The starting design is a 126-residue nanobody (VHH) set against a TusA family sulfurtransferase from Pseudoalteromonas. All structures and changes in binding here come from computation, not measurement.

Target: MTELCSGPEPKSVHDLRGLTCPALFVQFKWRLKHHNYTLGRLKLLLNQAQDLTDITHYLDGVAVKYRIIELENGEMYLEIADV

Starting binder: EVQLVESGGGLVQAGGSLRLFCAASGFAFSLFLIAWLRQAPGKRREWVADIWPHGRTNYADSVKDRFTISRDNAKNTVSLQMNSLKPEDTAIYFCARPRHLDTNIDPRNPDVYAYWGQGTQVTVSS

Predicted complex (target, then binder):
């Protein structure tokens, strides 16, 4: 039996680019709630053109720690290690 | 490219006021903490004040009640209003941004800042 060269990638990175409210916030909350944090940080791929105000206000309001990691071309990760 | 440019420095008499500005570009300004730090001749850079994305502010004890930090997300600027200036406020003033926004960051530690402006000189004469 021939083993393939790669294992499954963790499902901790989700692409939310192109979404706007309310769909963006709905997807954010669903991923926040259902992510298995034993697999590592939740990473949400976003673009600086998206309005993240409701997301950051929500996280601050529930005291969830997060970080914003800039990538190239206006892209960024919103990362959450634990809830 | 992340850029921070300070302005508004100058010479002022003790007891006077000055307003510094920091113009930011090249990043999602509204999502980042911005701080003012200063460096007097022969001294280490010291944290002065910081402002968080949602407007929370903190001040060094030495400037509390005299300095006010504010931000204008529409203009991508941070300002520092400095009142009741003293000769010990004489320094080069820098605006700075951490490499990331991280809610665990300690803004008082100068080592957390990755992006700096060129600085603007403030001189307070007696």
């Amino acid at each position: 039996m021939t083993e393939l060269c790669s294992g499954p990638e963790p499902k901790s990175v989700h692409d939310l680019r192109g979404l706007t409210c309310p769909a963006l916030f709905v997807q954010f909350k669903w991923r926040l709630k259902h992510h298995n944090y034993t697999l590592g940080r939740l990473k949400l791929l976003l673009n600086q053109a998206q309005d993240l105000t409701d997301i950051t206000h929500y996280l601050d309001g529930v005291a969830v720690k997060y970080r914003i990691i800039e990538l190239e071309n206006g892209e960024m990760y919103l990362e959450i290690a634990d809830v | 490219e992340v850029q921070l440019v300070e302005s508004g420095g100058g010479l002022v008499q003790a007891g006077g006021s000055l307003r510094l500005f920091c113009a930011a570009s090249g990043f999602a300004f509204s999502l980042f903490l911005i701080a003012w730090l200063r460096q007097a001749p022969g001294k280490r850079r010291e944290w002065v004040a910081d402002i968080w994305p949602h407007g929370r502010t903190n001040y060094a004890d030495s400037v509390k009640d005299r300095f006010t930090i504010s931000r204008d997300n529409a203009k991508n600027t941070v300002s520092l209003q400095m009142n009741s200036l003293k000769p010990e406020d004489t320094a080069i003033y820098f605006c700075a941004r951490p490499r990331h926004l991280d809610t665990n960051i300690d803004p008082r530690n100068p080592d957390v800042y990755a992006y700096w402006g060129q600085g603007t000189q403030v001189t307070v004469s007696s």

Numbering is sequential along each chain, with no antibody scheme. The binder's CDR3 lies along a target strand and its adjoining loop, where binder L101 and T103 pair backbones with target I68 and Y66. Binder R97, H100, D102 and N104 meet target E70, I69, R67 and K65, respectively. In CDR1, L31 rests against target L52 and M76, and F32 against target E70, while H54 of CDR2 reaches a target helix.

Each design makes substitutions in the template, the best binder so far.

## Design 1: H100Q and D102M

Binder H100 touches target I69, and D102 touches target R67. Could H100Q with D102M weaken the interaction? Yes, it likely weakens it greatly. No reliable pose emerges, and this design cannot separate the two effects.

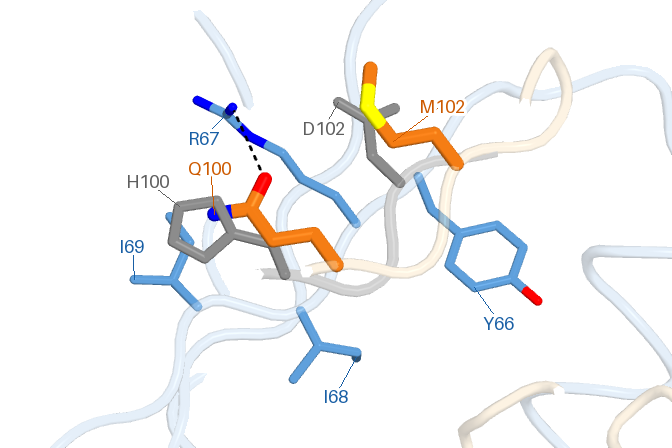
H100Q and D102M near target Y66, R67, I68 and I69, with old side chains gray, new ones orange and target residues blue. Throughout, dashed lines are the polar contacts of just the one model drawn; the text follows the consensus of the predictions, so the two can differ.

## Design 2: H100R

What does H100R alone do, replacing the histidine against target I69? Predicted binding strength falls sharply. The binder's placement is uncertain, but a long, charged side chain may suit this nonpolar contact poorly.

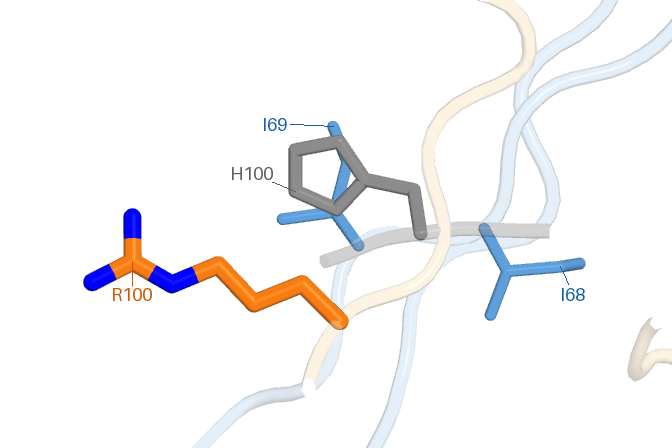
H100R beside target I68 and I69.

## Design 3: D102Q

Is D102Q, beside target R67, a favorable change? No, it is predicted to be highly unfavorable. There is no dependable pose, though losing a negative charge near arginine is a plausible cause.

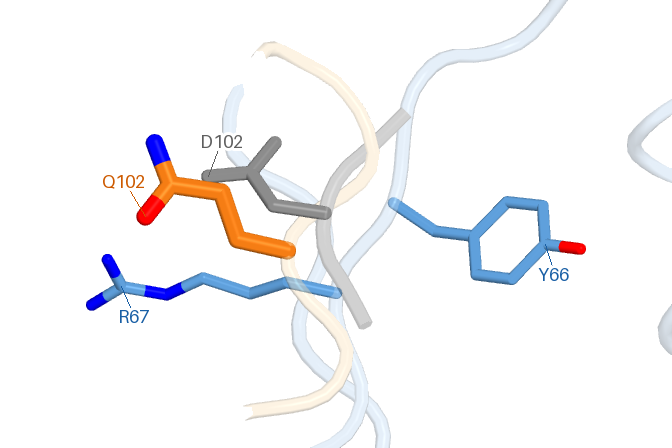
D102Q laid onto the earlier design's pose, with target Y66 and R67.

## Design 4: L101M and T103W

Binder L101 and T103 both touch target Y66 and supply the backbone pairing. Is L101M with T103W likely to hurt? Yes, it likely hurts binding. With no trustworthy pose and two substitutions, the cause stays open.

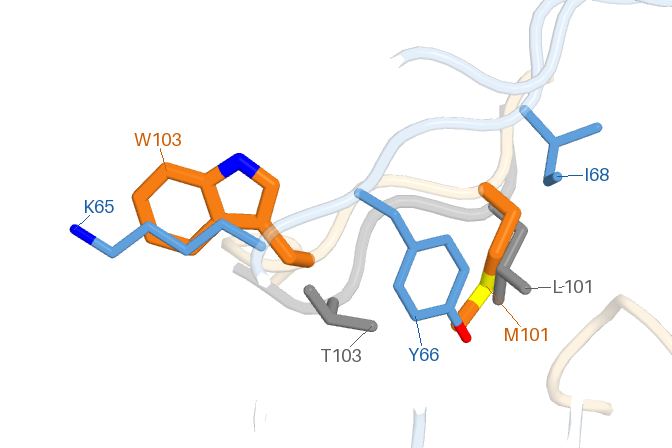
L101M and T103W with target K65, Y66 and I68.

## Design 5: F32M and H54N

Binder F32 leans on target E70, while H54 hydrogen-bonds to target T56, H57 and D60. Would F32M with H54N be an upgrade? Yes, a large predicted upgrade, and this becomes the template.

M32 only grazes target E70, and N54 keeps just the bond to target D60. Binder A28 now touches target Q48 and makes a backbone hydrogen bond to target E70. Removing bulky rings may let CDR1 settle better, but neither substitution can take the credit alone.

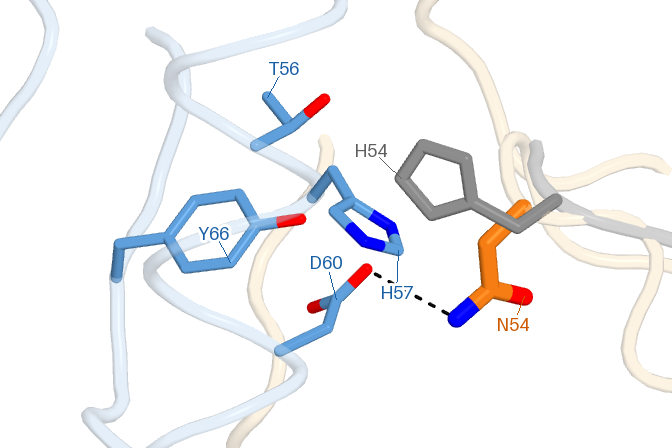
H54N with target T56, H57, D60 and Y66.

## Design 6: N104I

Does N104I, against target K65, weaken or strengthen the grip? It is expected to weaken it greatly. I104 still touches that lysine, but binder T103 no longer does. A small polar residue may be the better neighbor for its charge.

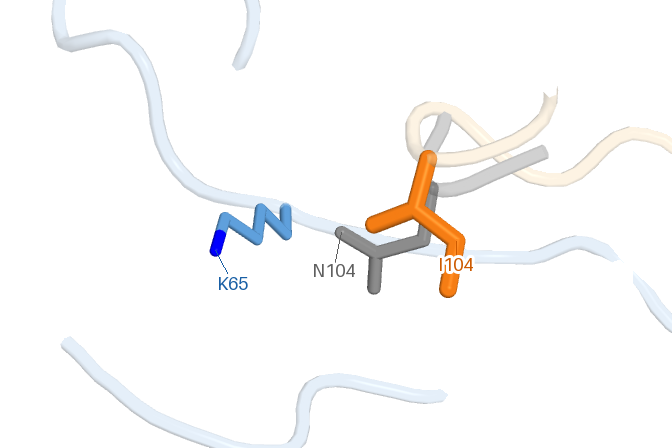
N104I beside target K65.

## Design 7: T103Y

Binder T103 touches target K65 and Y66, bonding to the latter's backbone through both its own backbone and its hydroxyl. Could T103Y weaken the interaction? Yes, the predicted loss is large. No convincing pose results, and tyrosine probably cannot put its hydroxyl where threonine does.

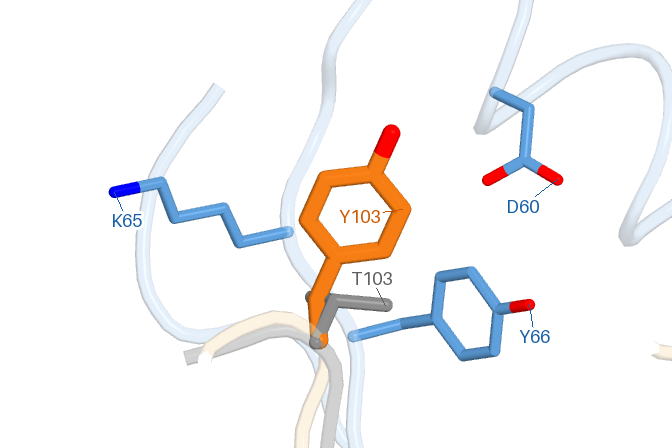
T103Y with target D60, K65 and Y66.

## Design 8: H100Y

What is the impact of H100Y, at the contact with target I69? Computed binding strength decreases. Y100 touches target R67 as well as I69, but the salt bridge from binder R97 to target E70 disappears, perhaps outweighing the added packing.

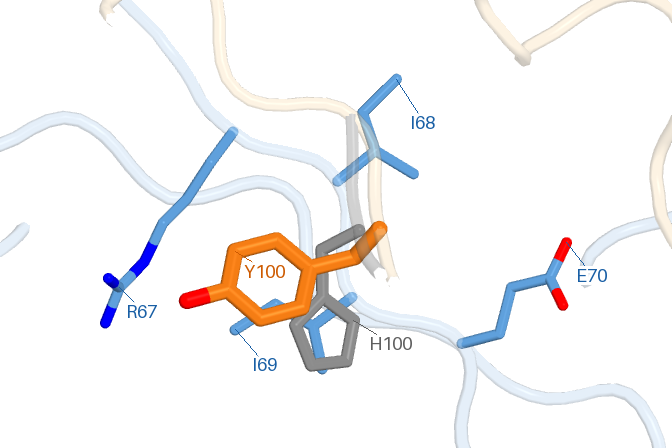
H100Y along target R67, I68, I69 and E70.

## Design 9: T103E

Is T103E favorable, given that the threonine touches target K65 and bonds to Y66? No, it is modelled as very unfavorable.

E103 still touches target K65 but loses the hydrogen bonds, and the pose shifts. Binder L101 leaves target Y66, and binder A28 loses its contacts as its neighbors G26 and F27 bond to target Q48. A nearby opposite charge apparently cannot replace the backbone pairing.

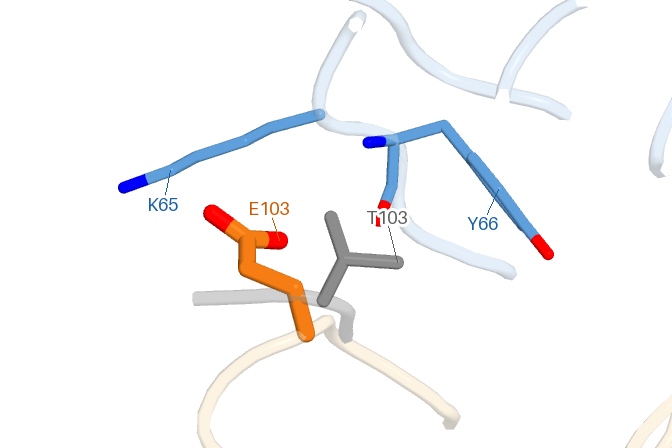
T103E beside target K65 and Y66.

## Design 10: A28K and D102F

Binder A28 meets target Q48 and E70, and D102 meets target R67. Is A28K with D102F likely to hurt? Yes, it likely hurts badly. The binder cannot be placed reliably. Losing the aspartate may be enough, so lysine's effect is unknown.

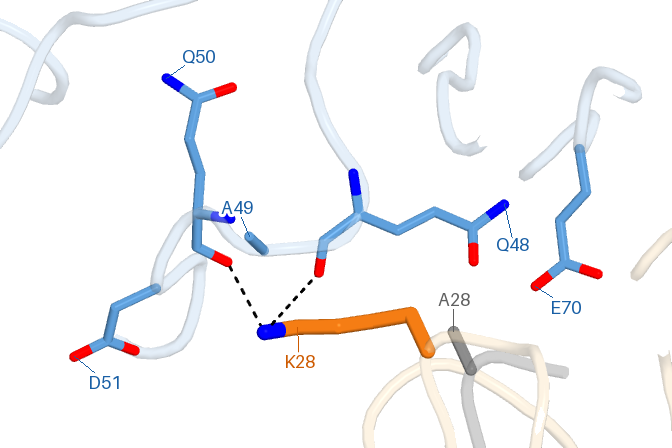
A28K with target Q48, A49, Q50, D51 and E70.

## Design 11: R97Y and H100F

Suppose R97Y and H100F replace the residues that meet target E70 and I69. Would that be an upgrade? No, it is a steep predicted downgrade. The pose is unresolved. Tyrosine cannot form arginine's salt bridge, though either substitution could be responsible.

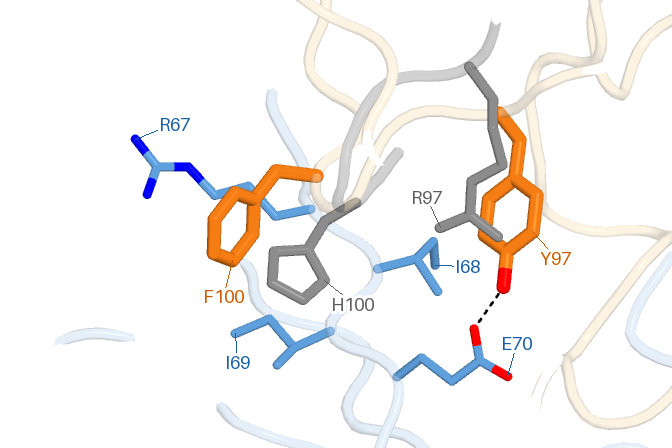
R97Y and H100F along target R67, I68, I69 and E70.

## Design 12: S30Y

Binder S30, in CDR1, has no consistent target contact. Does S30Y weaken or strengthen the grip? It is predicted to strengthen it, and Y30 joins the template.

Y30 hydrogen-bonds to the backbone of target L52, while binder A28 loses its packing against target Q48. The longer side chain probably spans a gap that serine cannot.

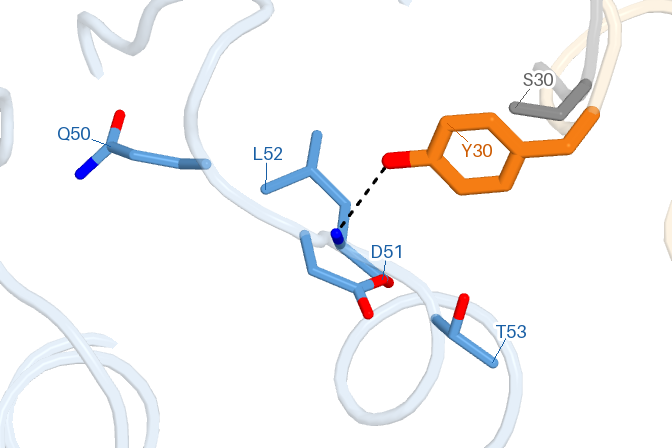
S30Y with target Q50, D51, L52 and T53.

## Design 13: T103V

Could T103V, at the threonine bonded to target Y66, weaken the interaction? Yes, it is expected to weaken it severely.

V103 touches target K65 and Y66 and keeps the backbone pairing, but the side-chain hydrogen bond is gone. Valine has nearly threonine's shape, with a methyl in place of the hydroxyl, so that hydroxyl appears to be decisive.

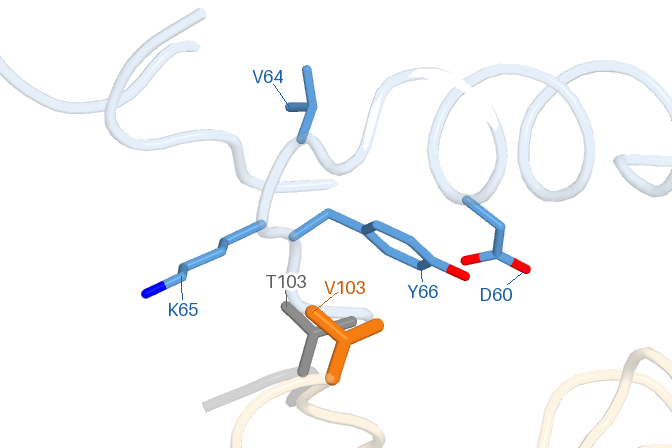
T103V with target D60, V64, K65 and Y66.

## Design 14: T103Y

With binder Y30 present, what does T103Y do at the contact with target Y66? Predicted binding strength again drops steeply.

Y103 touches and hydrogen-bonds to target Y66, but without backbone pairing. Binder D102 gains a salt bridge to target R67, while binder N54 loses its bond to target D60, among other changes. The new contacts seem a poor exchange for threonine's.

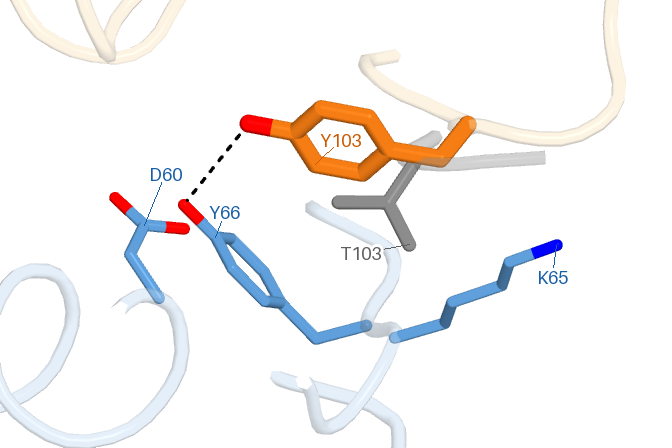
T103Y near target D60, K65 and Y66.

## Design 15: N104Y

In this template, binder N104 touches and hydrogen-bonds to target K65. Is N104Y favorable? No, the prediction is strongly unfavorable. Y104 keeps the contact without the bond. As with isoleucine, packing alone seems not to replace a compact amide.

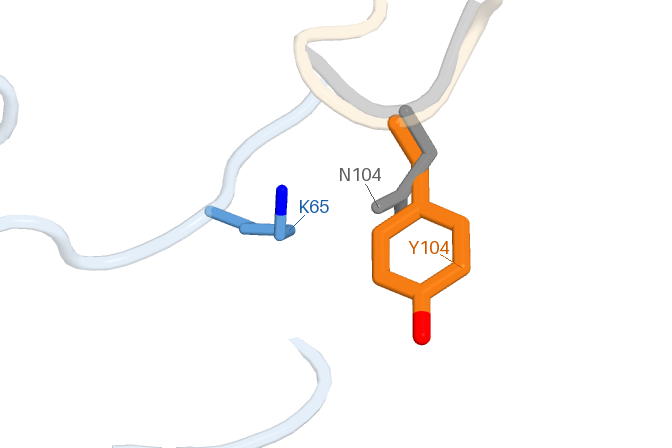
N104Y beside target K65.

## Design 16: D102A

Is D102A, next to target R67, likely to hurt? Yes, the computed loss is large. No credible pose emerges. Since glutamine also fares badly, the missing charge is a likelier explanation than size.

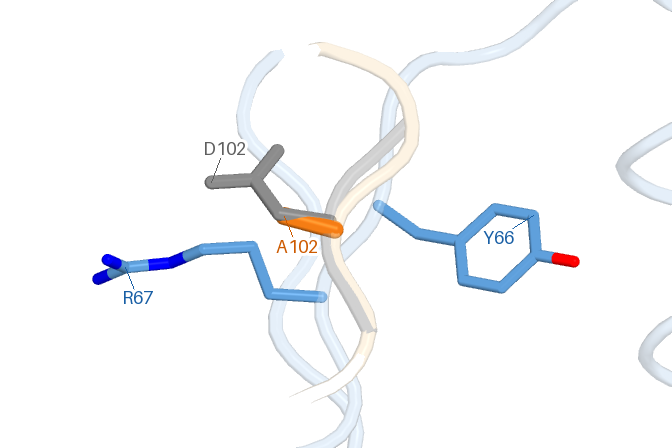
D102A with target Y66 and R67.

## Design 17: L101F

Binder L101 nestles against target Y66 and I68. Would L101F be an upgrade? Yes, it is a predicted upgrade, and F101 enters the template.

F101 keeps both contacts and the backbone pairing, and binder H100 gains packing against target E70. Binder L31 loses touch with target I68, N54 loses its bond to target D60, and N104 its packing against target K65. The ring may cover this nonpolar patch more fully, though the contacts alone do not explain the gain.

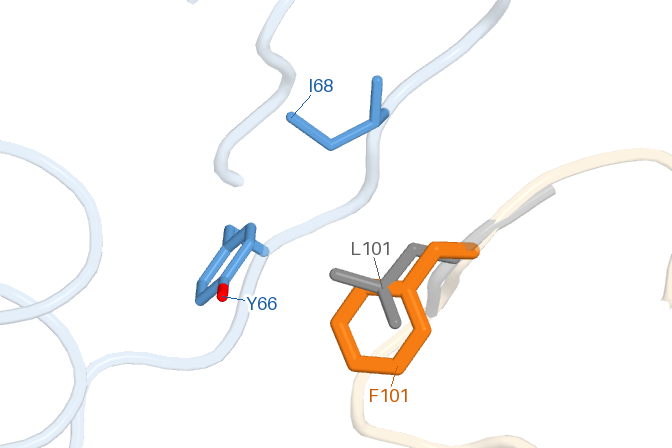
L101F against target Y66 and I68.

## Design 18: T103F

Binder T103 still touches target K65 and bonds to Y66. Does T103F weaken or strengthen the grip? The modelled grip weakens. F103 touches both residues but bonds to neither. Gains elsewhere, including a salt bridge from binder D102 to target R67, apparently fail to compensate.

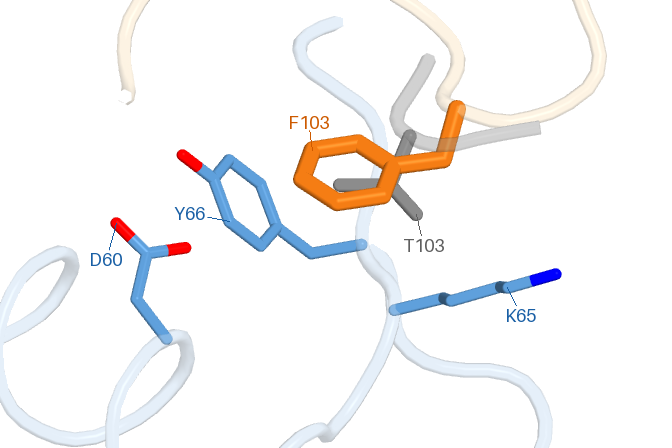
T103F with target D60, K65 and Y66.

## Design 19: T103I

Could T103I, at the same contact with target K65 and Y66, weaken the interaction? Yes, it likely weakens it greatly. Like valine, isoleucine preserves the packing and backbone pairing but lacks the side-chain bond, again pointing to the hydroxyl.

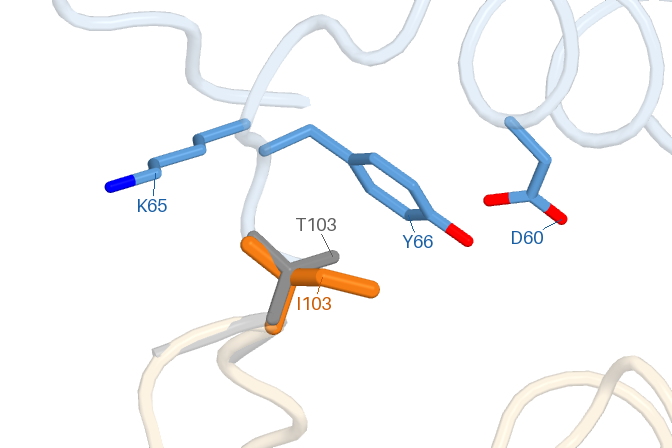
T103I with target D60, K65 and Y66.

## What this target wants

The best binder is design 17, which carries S30Y, F32M, H54N and L101F. It is predicted to bind far better than the start, with a confidently modelled interface.

Final binder: EVQLVESGGGLVQAGGSLRLFCAASGFAFYLMLIAWLRQAPGKRREWVADIWPNGRTNYADSVKDRFTISRDNAKNTVSLQMNSLKPEDTAIYFCARPRHFDTNIDPRNPDVYAYWGQGTQVTVSS

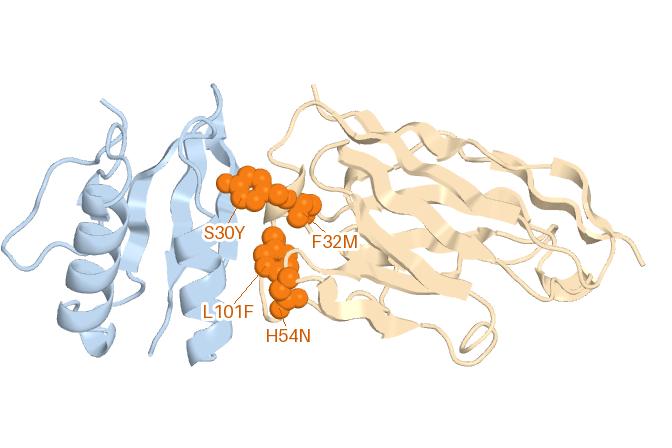
The whole final complex, with the target pale blue, the binder pale orange and side chains that differ from the start as orange spheres.

The predictions favor a CDR3 that pairs backbones with target Y66 and I68. At binder position 103 they favor threonine, whose hydroxyl also bonds to the target backbone, and at 101 they prefer phenylalanine to leucine. Around these, they favor an acidic D102 beside target R67, a small polar N104 at target K65, and H100 against target I69. Binder R97 supplies a salt bridge to target E70, although it is never varied alone.

In CDR1, the predictions favor Y30 reaching the backbone of target L52, beside an unvaried, nonpolar L31 on target L52 and M76. Binder M32 and N54 are supported only as a pair, and neither keeps a steady contact in the final complex.

The changes to avoid, on these predictions, are replacing binder T103, removing the charge at 102, and putting larger side chains at 100 or 104. Along this stretch of the target, extra packing does not appear to make up for a well-placed polar group.